# Fitting a nanobody to a TrmB domain

The surface this nanobody covers is made largely of helices and adjoining loops, where leucines sit among polar and charged side chains. It belongs to the target, a transcription regulator TrmB N-terminal domain-containing protein. All structures and outcomes here come from computation rather than experiment.

Target sequence: MAKRVYIADMEKALKEGKKPIELLNVILGFLNFKPIEIKIYNLLLNSSLTIKQIQNLLNLSERTIRKYIRRLDQEGFIIKKVEEGKRLKYVYTAVPVQEAWKKVKRKIQEILDETTRVLK

Starting binder: QVQLVESGGGLVQAGGSLRLSCAASGSSLIFDYMGWYRQAPGKQRELVAAIIKDGSLVYGDFVKGRFTISRGNAKNTVYLQMNSLSVEDTAVYYCAAYEDSSDFFLFNYWGQGTQVTVSS

The two are predicted to dock like this:
């Protein structure tokens, strides 16, 4: 069952001095990224993996993994690369936490700007 | 705090065997998976082998049946038996553990690595 992230959870994480990746994960939850999407991002943060490898490590179907990968890729949190070898093989890796944070800041600002406009 | 300690690396002739060990300490949590990654100079870190919480095994494609991952008597210990080693297996091998807590905070833990060098 997926858990929602509340503002209190973010305040608690900051008060507790959580590491940057832990803080980013809380914020991603606040932006309605599903726990599994956040898990995939974290799994890819310091490694490059194929869809098959992600599927096997998380014990999920290929269809399910490709669905979540699509959102992470569209939002710019992961990068698809061609692995060198006998044939073309795609691997995924996460963008660094600092780059992901810049994207999150921009998205939050867009939400705030849009909300201000609507409330007028 | 969680610490992962690798051992068993070293120099070995091509065709030879090595057994790597990894023990995790400082955590009462049961990891969702534990396993091995490797990184050769100038290359991305790649999955070698992992044991999932349910006992399922995952191997990198390059393993081709040559390596076997197993769990020790303690659930926080894993072994990697490497047979039929070739020069292409030369890399730093990292123990990794991943826990999926009930919160949104996901952790990846990494050892400091152990060097495996295969001479021709």
């Amino acid at each position: 069952m997926a858990k929602r992230v509340y503002i209190a959870d973010m305040e608690k994480a900051l008060k507790e001095g959580k590491k940057p990746i832990e803080l980013l994960n809380v914020i991603l939850g606040f932006l309605n990224f599903k726990p599994i999407e956040i898990k995939i991002y974290n799994l890819l943060l310091n490694s490059s993996l194929t869809i098959k490898q992600i599927q096997n490590l998380l014990n999920l179907s290929e269809r399910t993994i490709r669905k979540y990968i699509r959102r992470l890729d569209q939002e710019g949190f992961i990068i698809k690369k061609v692995e060198e070898g006998k044939r073309l093989k795609y691997v995924y890796t996460a963008v660094p936490v600092q780059e992901a944070w810049k994207k999150v800041k921009r998205k939050i600002q867009e939400i705030l700007d849009e909300t201000t406009r609507v409330l007028k | 705090q969680v610490q992962l300690v690798e051992s068993g690396g070293g120099l070995v002739q091509a065709g030879g065997s090595l057994r790597l060990s990894c023990a995790a300490s400082g955590s009462s949590l049961i990891f969702d998976y534990m396993g091995w990654y490797r990184q050769a100079p100038g290359k991305q870190r790649e999955l070698v082998a992992a044991i999932i919480k349910d006992g399922s095994l995952v191997y990198g494609d390059f393993v081709k049946g040559r390596f076997t991952i197993s769990r020790g008597n303690a659930k926080n210990t894993v072994y990697l038996q490497m047979n039929s080693l070739s020069v292409e297996d030369t890399a730093v091998y990292y123990c990794a553990a991943y826990e999926d807590s009930s919160d949104f905070f996901l952790f990846n833990y990494w050892g400091q690595g152990t060097q495996v060098t295969v001479s021709s």

Numbering runs sequentially along each chain, not by an antibody scheme. CDR1, CDR2 and CDR3 are the binder's variable loops. Each step makes substitutions in the current lead, the best binder so far, and is compared with it.

## CDR3 and the helical face

Step 1. What consequence do p.Tyr33Phe and p.Phe104Tyr have for binding?

Prediction: Binding becomes stronger, and both substitutions are carried forward. In CDR1, Phe33 sheds a hydroxyl and adds target Leu57 to its contact with Leu43, a plausible hydrophobic match. In CDR3, Tyr104 leaves target Val5 and Pro35 and only grazes Asn25. Neither change can be credited alone.

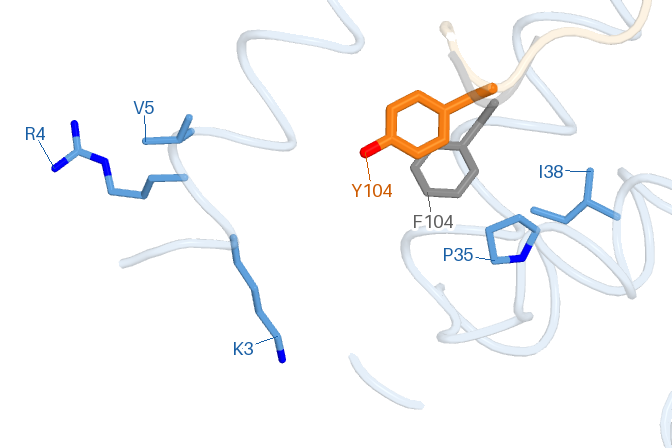
p.Phe104Tyr near target Val5, Pro35 and Ile38, with the old side chain gray, the new one orange and target residues blue. Dashes in these pictures mark polar contacts in a single prediction; the description keeps to bonds found in a majority of the models.

Step 2. Is p.Leu106Asp affinity-enhancing, affinity-reducing or affinity-neutral?

Prediction: Strongly affinity-reducing, so the lead stands. Leu106 in CDR3 rests against target Lys39 and Asn42, whereas the variant cannot be placed reliably. Despite the nearby lysine, this site probably needs nonpolar bulk more than negative charge.

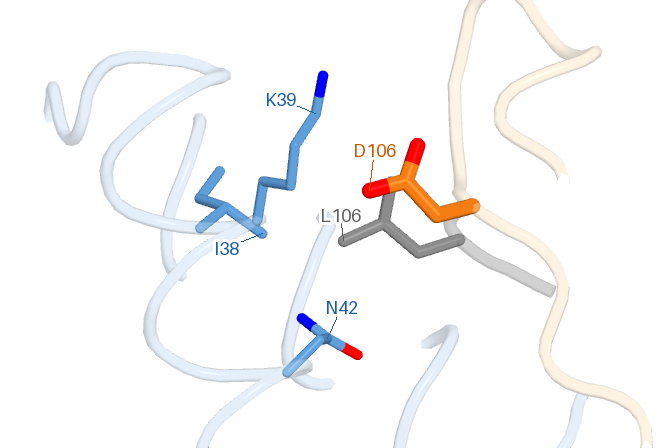
p.Leu106Asp, overlaid on the earlier pose, beside target Ile38, Lys39 and Asn42.

Step 3. Is binding diminished by p.Leu29Phe, p.Phe105Tyr and p.Phe107Glu together?

Prediction: Yes, greatly, and none is kept. In the lead, Leu29 has no stable contact, Phe105 meets target Val26, and Phe107 brushes target Glu22. The variant's placement is uncertain. Repulsion between the new glutamate and target Glu22 is one possible cause.

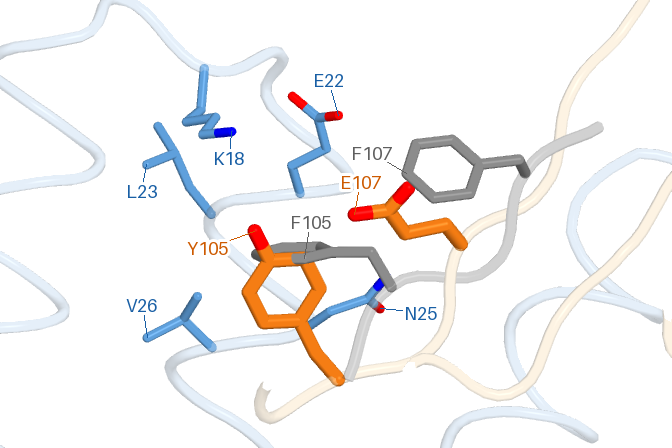
p.Phe105Tyr and p.Phe107Glu near target Glu22, Asn25 and Val26.

## Around target Leu57

Step 4. Do p.Phe33Tyr, p.Tyr59Asn and p.Asp100Trp amount to a binding gain, a loss or a neutral change?

Prediction: Neutral, and the lead stands. Tyr33 keeps target Leu57 but loses Leu43, while previously unengaged position 59 gains a backbone hydrogen bond to target Gln53. Trp100 replaces a salt bridge to target Lys39 with packing on Lys39 and Leu58. Binder Tyr104 also picks up contacts, so gains and losses may cancel.

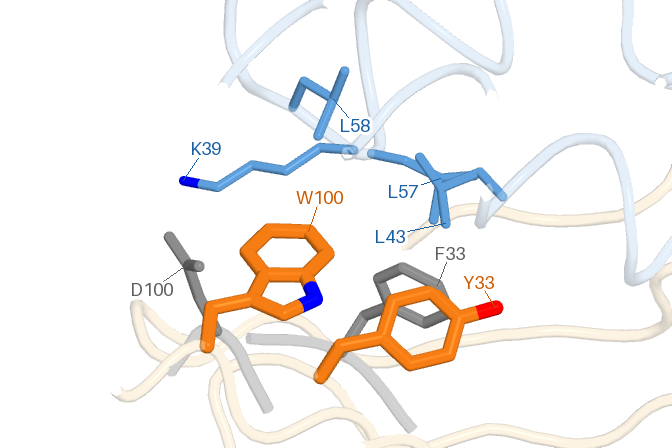
p.Phe33Tyr and p.Asp100Trp with target Lys39, Leu43, Leu57 and Leu58.

Step 5. Imagine the current lead with only p.Val58Tyr and p.Tyr59Asn. How would its affinity compare?

Prediction: Much lower, and both are dropped. Val58 in CDR2 lies against target Asn56 and Leu57, and the variant finds no convincing fit. Since binder Asn59 is tolerated in step 4, the bulky tyrosine is the likelier cause.

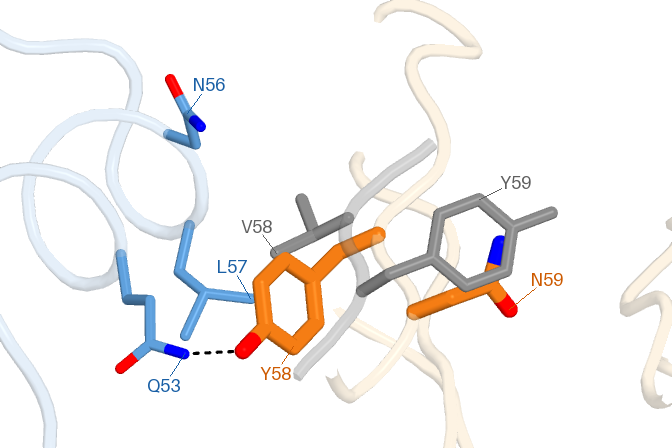
p.Val58Tyr and p.Tyr59Asn beside target Gln53, Asn56 and Leu57.

Step 6. Do p.Phe33Leu and p.Asp54Tyr make the association less stable?

Prediction: No, stability is about the same, and the lead stands. The smaller Leu33 loses target Leu43 and hardly reaches Leu57. Tyr54 gives up a faint contact with target Asn59, and binder Gln44 loses its hydrogen bond to target Ser48. The contacts do not explain why this costs so little.

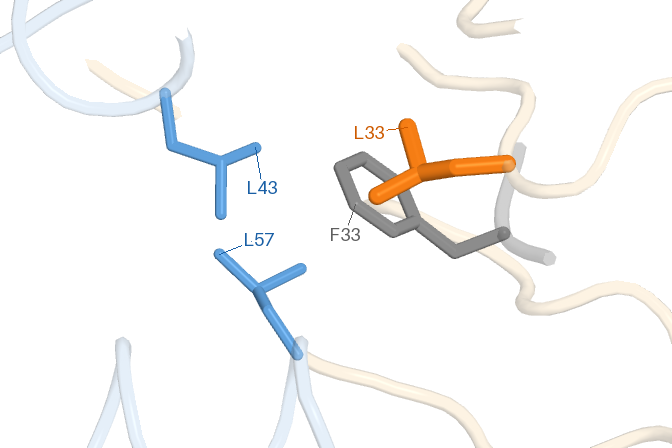
p.Phe33Leu beside target Leu43 and Leu57.

## Around binder positions 105 and 106

Step 7. What consequence do p.Tyr59Val and p.Leu106Asp have for binding?

Prediction: Binding becomes far weaker, and neither is kept. No dependable complex emerges. Binder Tyr59 has no regular partner, whereas Leu106 contacts target Lys39 and Asn42, and step 2 suggests that the aspartate alone accounts for the loss.

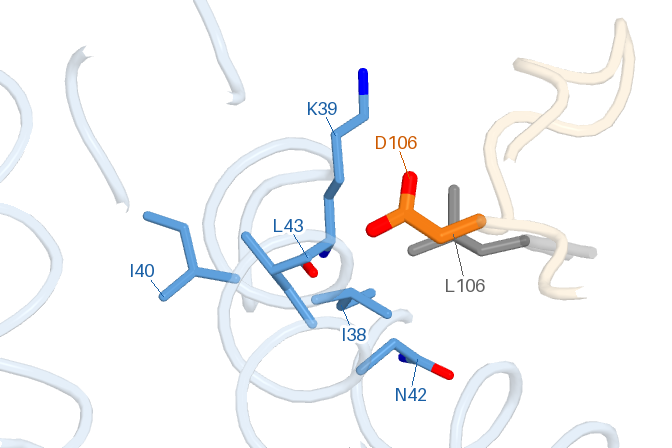
p.Leu106Asp, overlaid on the earlier pose, near target Lys39, Asn42 and Leu43.

Step 8. In which affinity category do p.Phe33Asn, p.Phe105Met and p.Leu106His fall together?

Prediction: Strongly affinity-reducing, so the lead stands. The original side chains cover target Leu43 and Leu57, Val26, and Lys39 and Asn42, respectively. The variant has no trustworthy placement, perhaps because positions 33 and 106 turn polar at once, though no single cause is isolated.

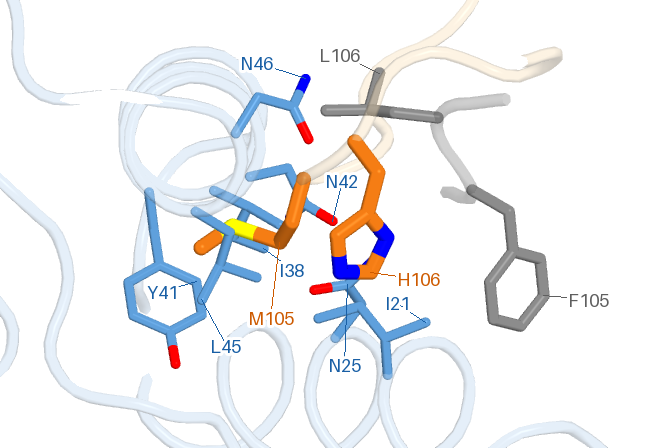
p.Phe105Met and p.Leu106His, overlaid on the earlier pose, near target Asn25, Ile38 and Asn42.

Step 9. Is binding diminished in the p.Phe105Tyr variant?

Prediction: No, it is enhanced, and this becomes the current lead. Tyr105 retains target Val26 and adds Glu22 and Asn25. A ring with a polar tip seems to suit this mixed patch, which suggests that the loss in step 3 involves the other substitutions.

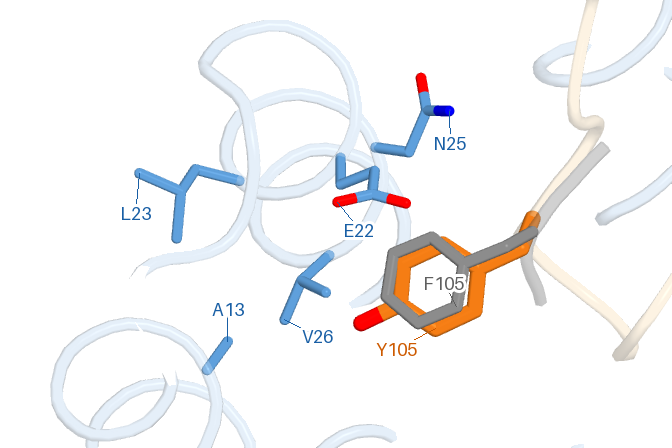
p.Phe105Tyr beside target Glu22, Asn25 and Val26.

## CDR2 and its surroundings

Step 10. Is p.Ile52Lys a gain, a loss or neutral for binding?

Prediction: A gain, and it is carried forward. Ile52 leans on target Leu57, while Lys52 hydrogen-bonds to target Asn59 and the backbone of Asn56. Its long, amine-tipped chain probably reaches polar partners that isoleucine cannot use. In the binder framework, Leu47 and Trp110 also gain packing.

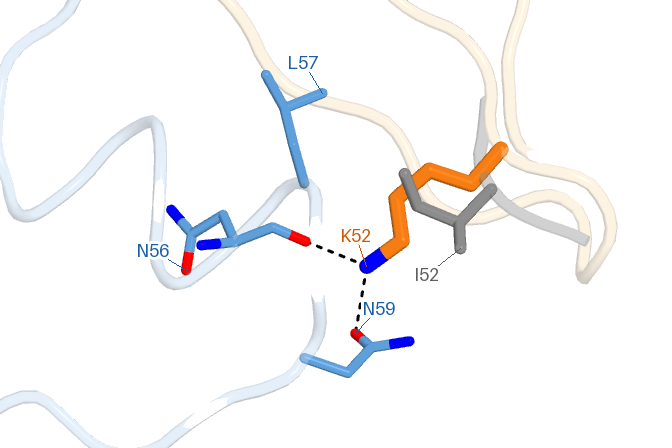
p.Ile52Lys with target Asn56, Leu57 and Asn59.

Step 11. Imagine changing the current lead only by p.Val58Thr and p.Asp100Thr. How would affinity compare?

Prediction: Roughly unchanged, and neither is adopted here. Thr58, similar in size to valine, keeps target Asn56 and trades Leu57 for Gln53, while binder Lys52 picks up target Leu57. Asp100 has no lasting contact in this lead, and Thr100 merely skims target Lys39.

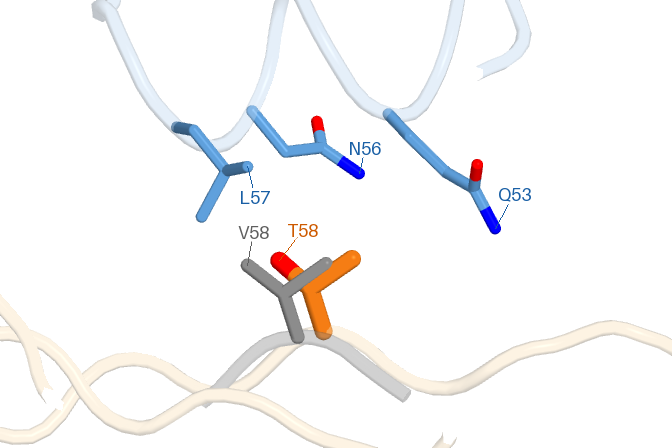
p.Val58Thr beside target Gln53, Asn56 and Leu57.

Step 12. Do p.Asp32Glu, p.Ala50Thr and p.Tyr98Lys make the association less stable?

Prediction: Yes, far less stable, so the lead stands. In the lead, Asp32 is unengaged, Ala50 just reaches target Leu57, and Tyr98 covers target Leu43. The variant's position is unresolved. Replacing a ring with a charge beside leucine may be responsible, as may crowding at binder position 50.

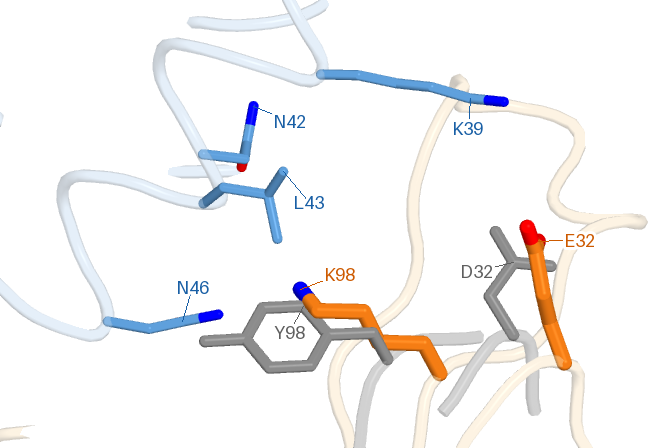
p.Tyr98Lys and p.Asp32Glu with target Lys39, Asn42, Leu43 and Asn46.

## The loops facing target Glu22 to Asn59

Step 13. What consequence do p.Phe33His, p.Asp100Thr and p.Phe107Arg have for binding?

Prediction: Binding becomes stronger, and all three are carried forward. His33 keeps target Leu57 but releases Leu43. Thr100 now packs against and hydrogen-bonds to target Lys39, and Arg107 turns a packing contact with target Glu22 into a salt bridge. Better polar pairing is a plausible reason, but individual contributions are unknown.

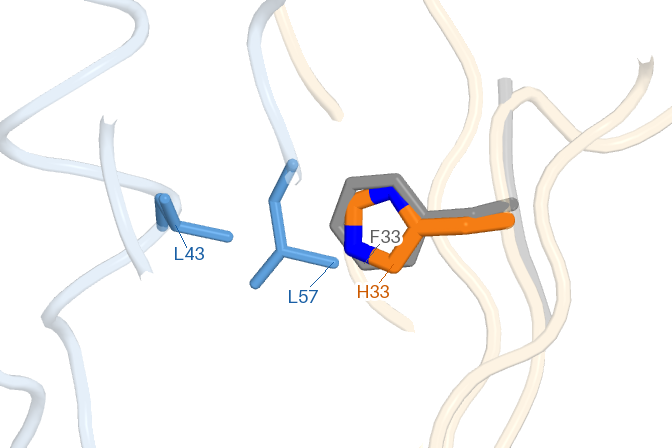
p.Phe33His beside target Leu43 and Leu57.

Step 14. Is p.Ser102Gly affinity-enhancing, affinity-reducing or affinity-neutral?

Prediction: Affinity-neutral, and serine stays. Neither residue engages the target consistently from this CDR3 position. Binder Tyr104 regains target Pro35, while Thr100 loses its hydrogen bond to target Lys39.

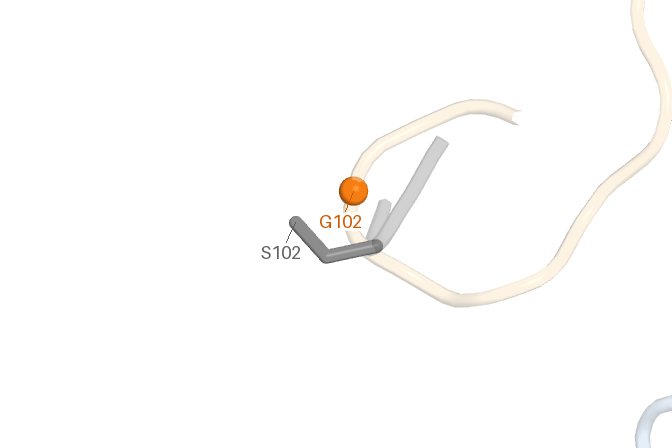
p.Ser102Gly, with no target residue close enough to draw.

Step 15. Is binding diminished in the p.Val58Gln variant?

Prediction: Yes, diminished, so valine stays. Gln58 keeps target Asn56 and exchanges Leu57 for Gln53. Threonine does likewise in step 11 without a net penalty, so glutamine's extra length may be the difficulty. Elsewhere, binder Arg45 loses target Asn46, and binder Thr100 loses target Lys39.

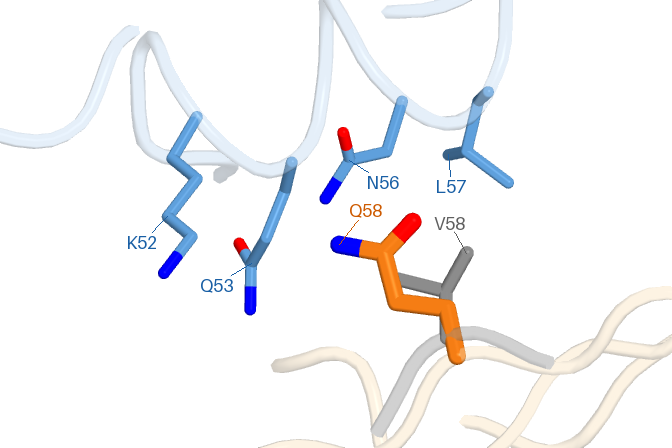
p.Val58Gln near target Gln53, Asn56 and Leu57.

Step 16. Is p.His33Tyr a gain, a loss or neutral for binding?

Prediction: A loss, so histidine stays. Tyr33 adds target Leu43 to Leu57, and CDR3 gains packing too. Binder Thr100 loses its hydrogen bond to target Lys39, but that is tolerated in step 14, so the contacts leave this result unexplained.

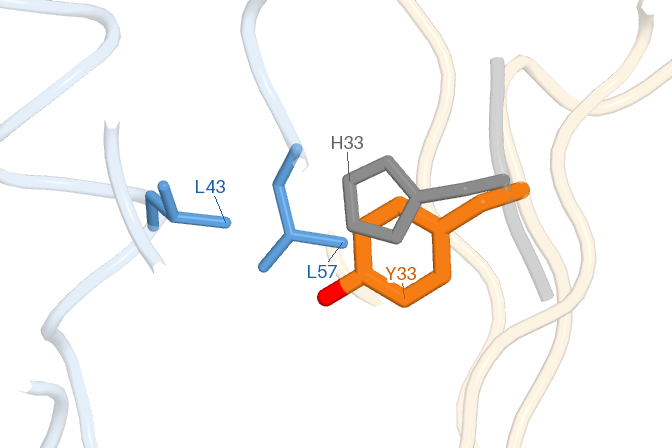
p.His33Tyr beside target Leu43 and Leu57.

Step 17. Imagine the current lead with p.Lys52Tyr, p.Tyr104Arg and p.Asn108Glu. How would its affinity compare?

Prediction: Much lower, and none is kept. In the lead, Lys52 hydrogen-bonds to target Asn56 and Asn59, Asn108 bonds to the backbone of target Asn42, and Tyr104 lacks a settled partner. The variant cannot be positioned with confidence, possibly because it gives up the lysine's amine and the asparagine's amide.

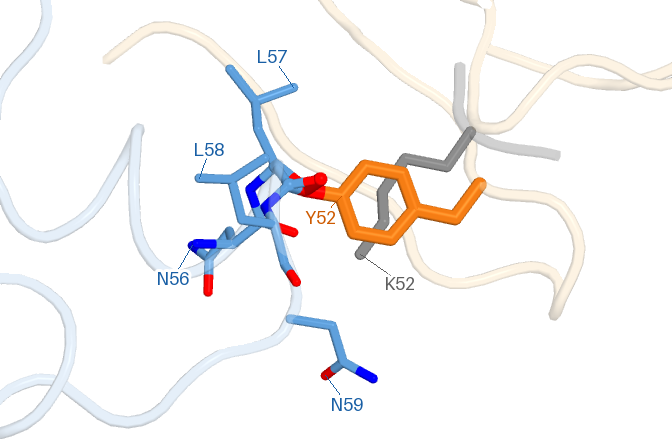
p.Lys52Tyr with target Asn56, Leu57, Leu58 and Asn59.

## The whole interface

The best design is the lead from step 13, predicted to bind far better than the start. It carries p.Tyr33His, p.Ile52Lys, p.Asp100Thr, p.Phe104Tyr, p.Phe105Tyr and p.Phe107Arg.

Final binder: QVQLVESGGGLVQAGGSLRLSCAASGSSLIFDHMGWYRQAPGKQRELVAAIKKDGSLVYGDFVKGRFTISRGNAKNTVYLQMNSLSVEDTAVYYCAAYETSSDYYLRNYWGQGTQVTVSS

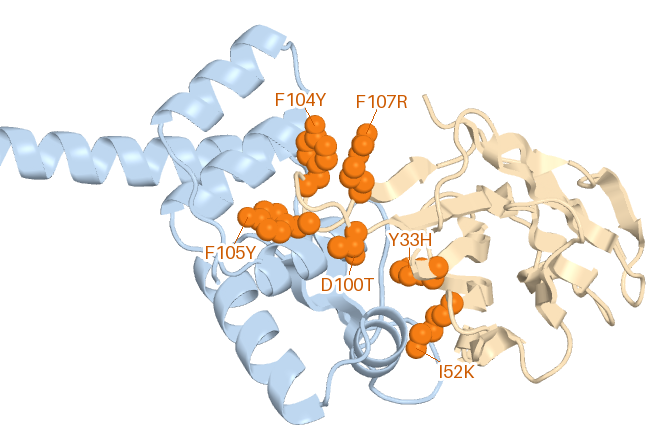
The final complex, with the target pale blue, the binder pale orange and side chains that differ from the start as orange spheres.

Against this target, the predictions favor nonpolar packing combined with well-matched polar partners. Binder Leu106 and Tyr98 cover the helix bearing target Lys39 and Leu43, while compact Val58 and His33 meet target Leu57. The binder framework contributes too, with Gln44 and Arg45 hydrogen-bonding to target Ser48 and Asp61 pairing with target Lys89.

The clearest predicted gains come from a long hydrogen-bond donor, lysine, at binder position 52 and a polar-tipped ring, tyrosine, at 105. Arg107 opposite target Glu22 and Thr100 opposite target Lys39 are favored only as part of a group.

The predictions argue against aspartate at binder position 106, larger side chains at 58, and tyrosine in place of histidine at 33. Glutamate at 107 or 108, lysine at 98 and tyrosine at 52 also call for caution, although each appears only alongside other substitutions.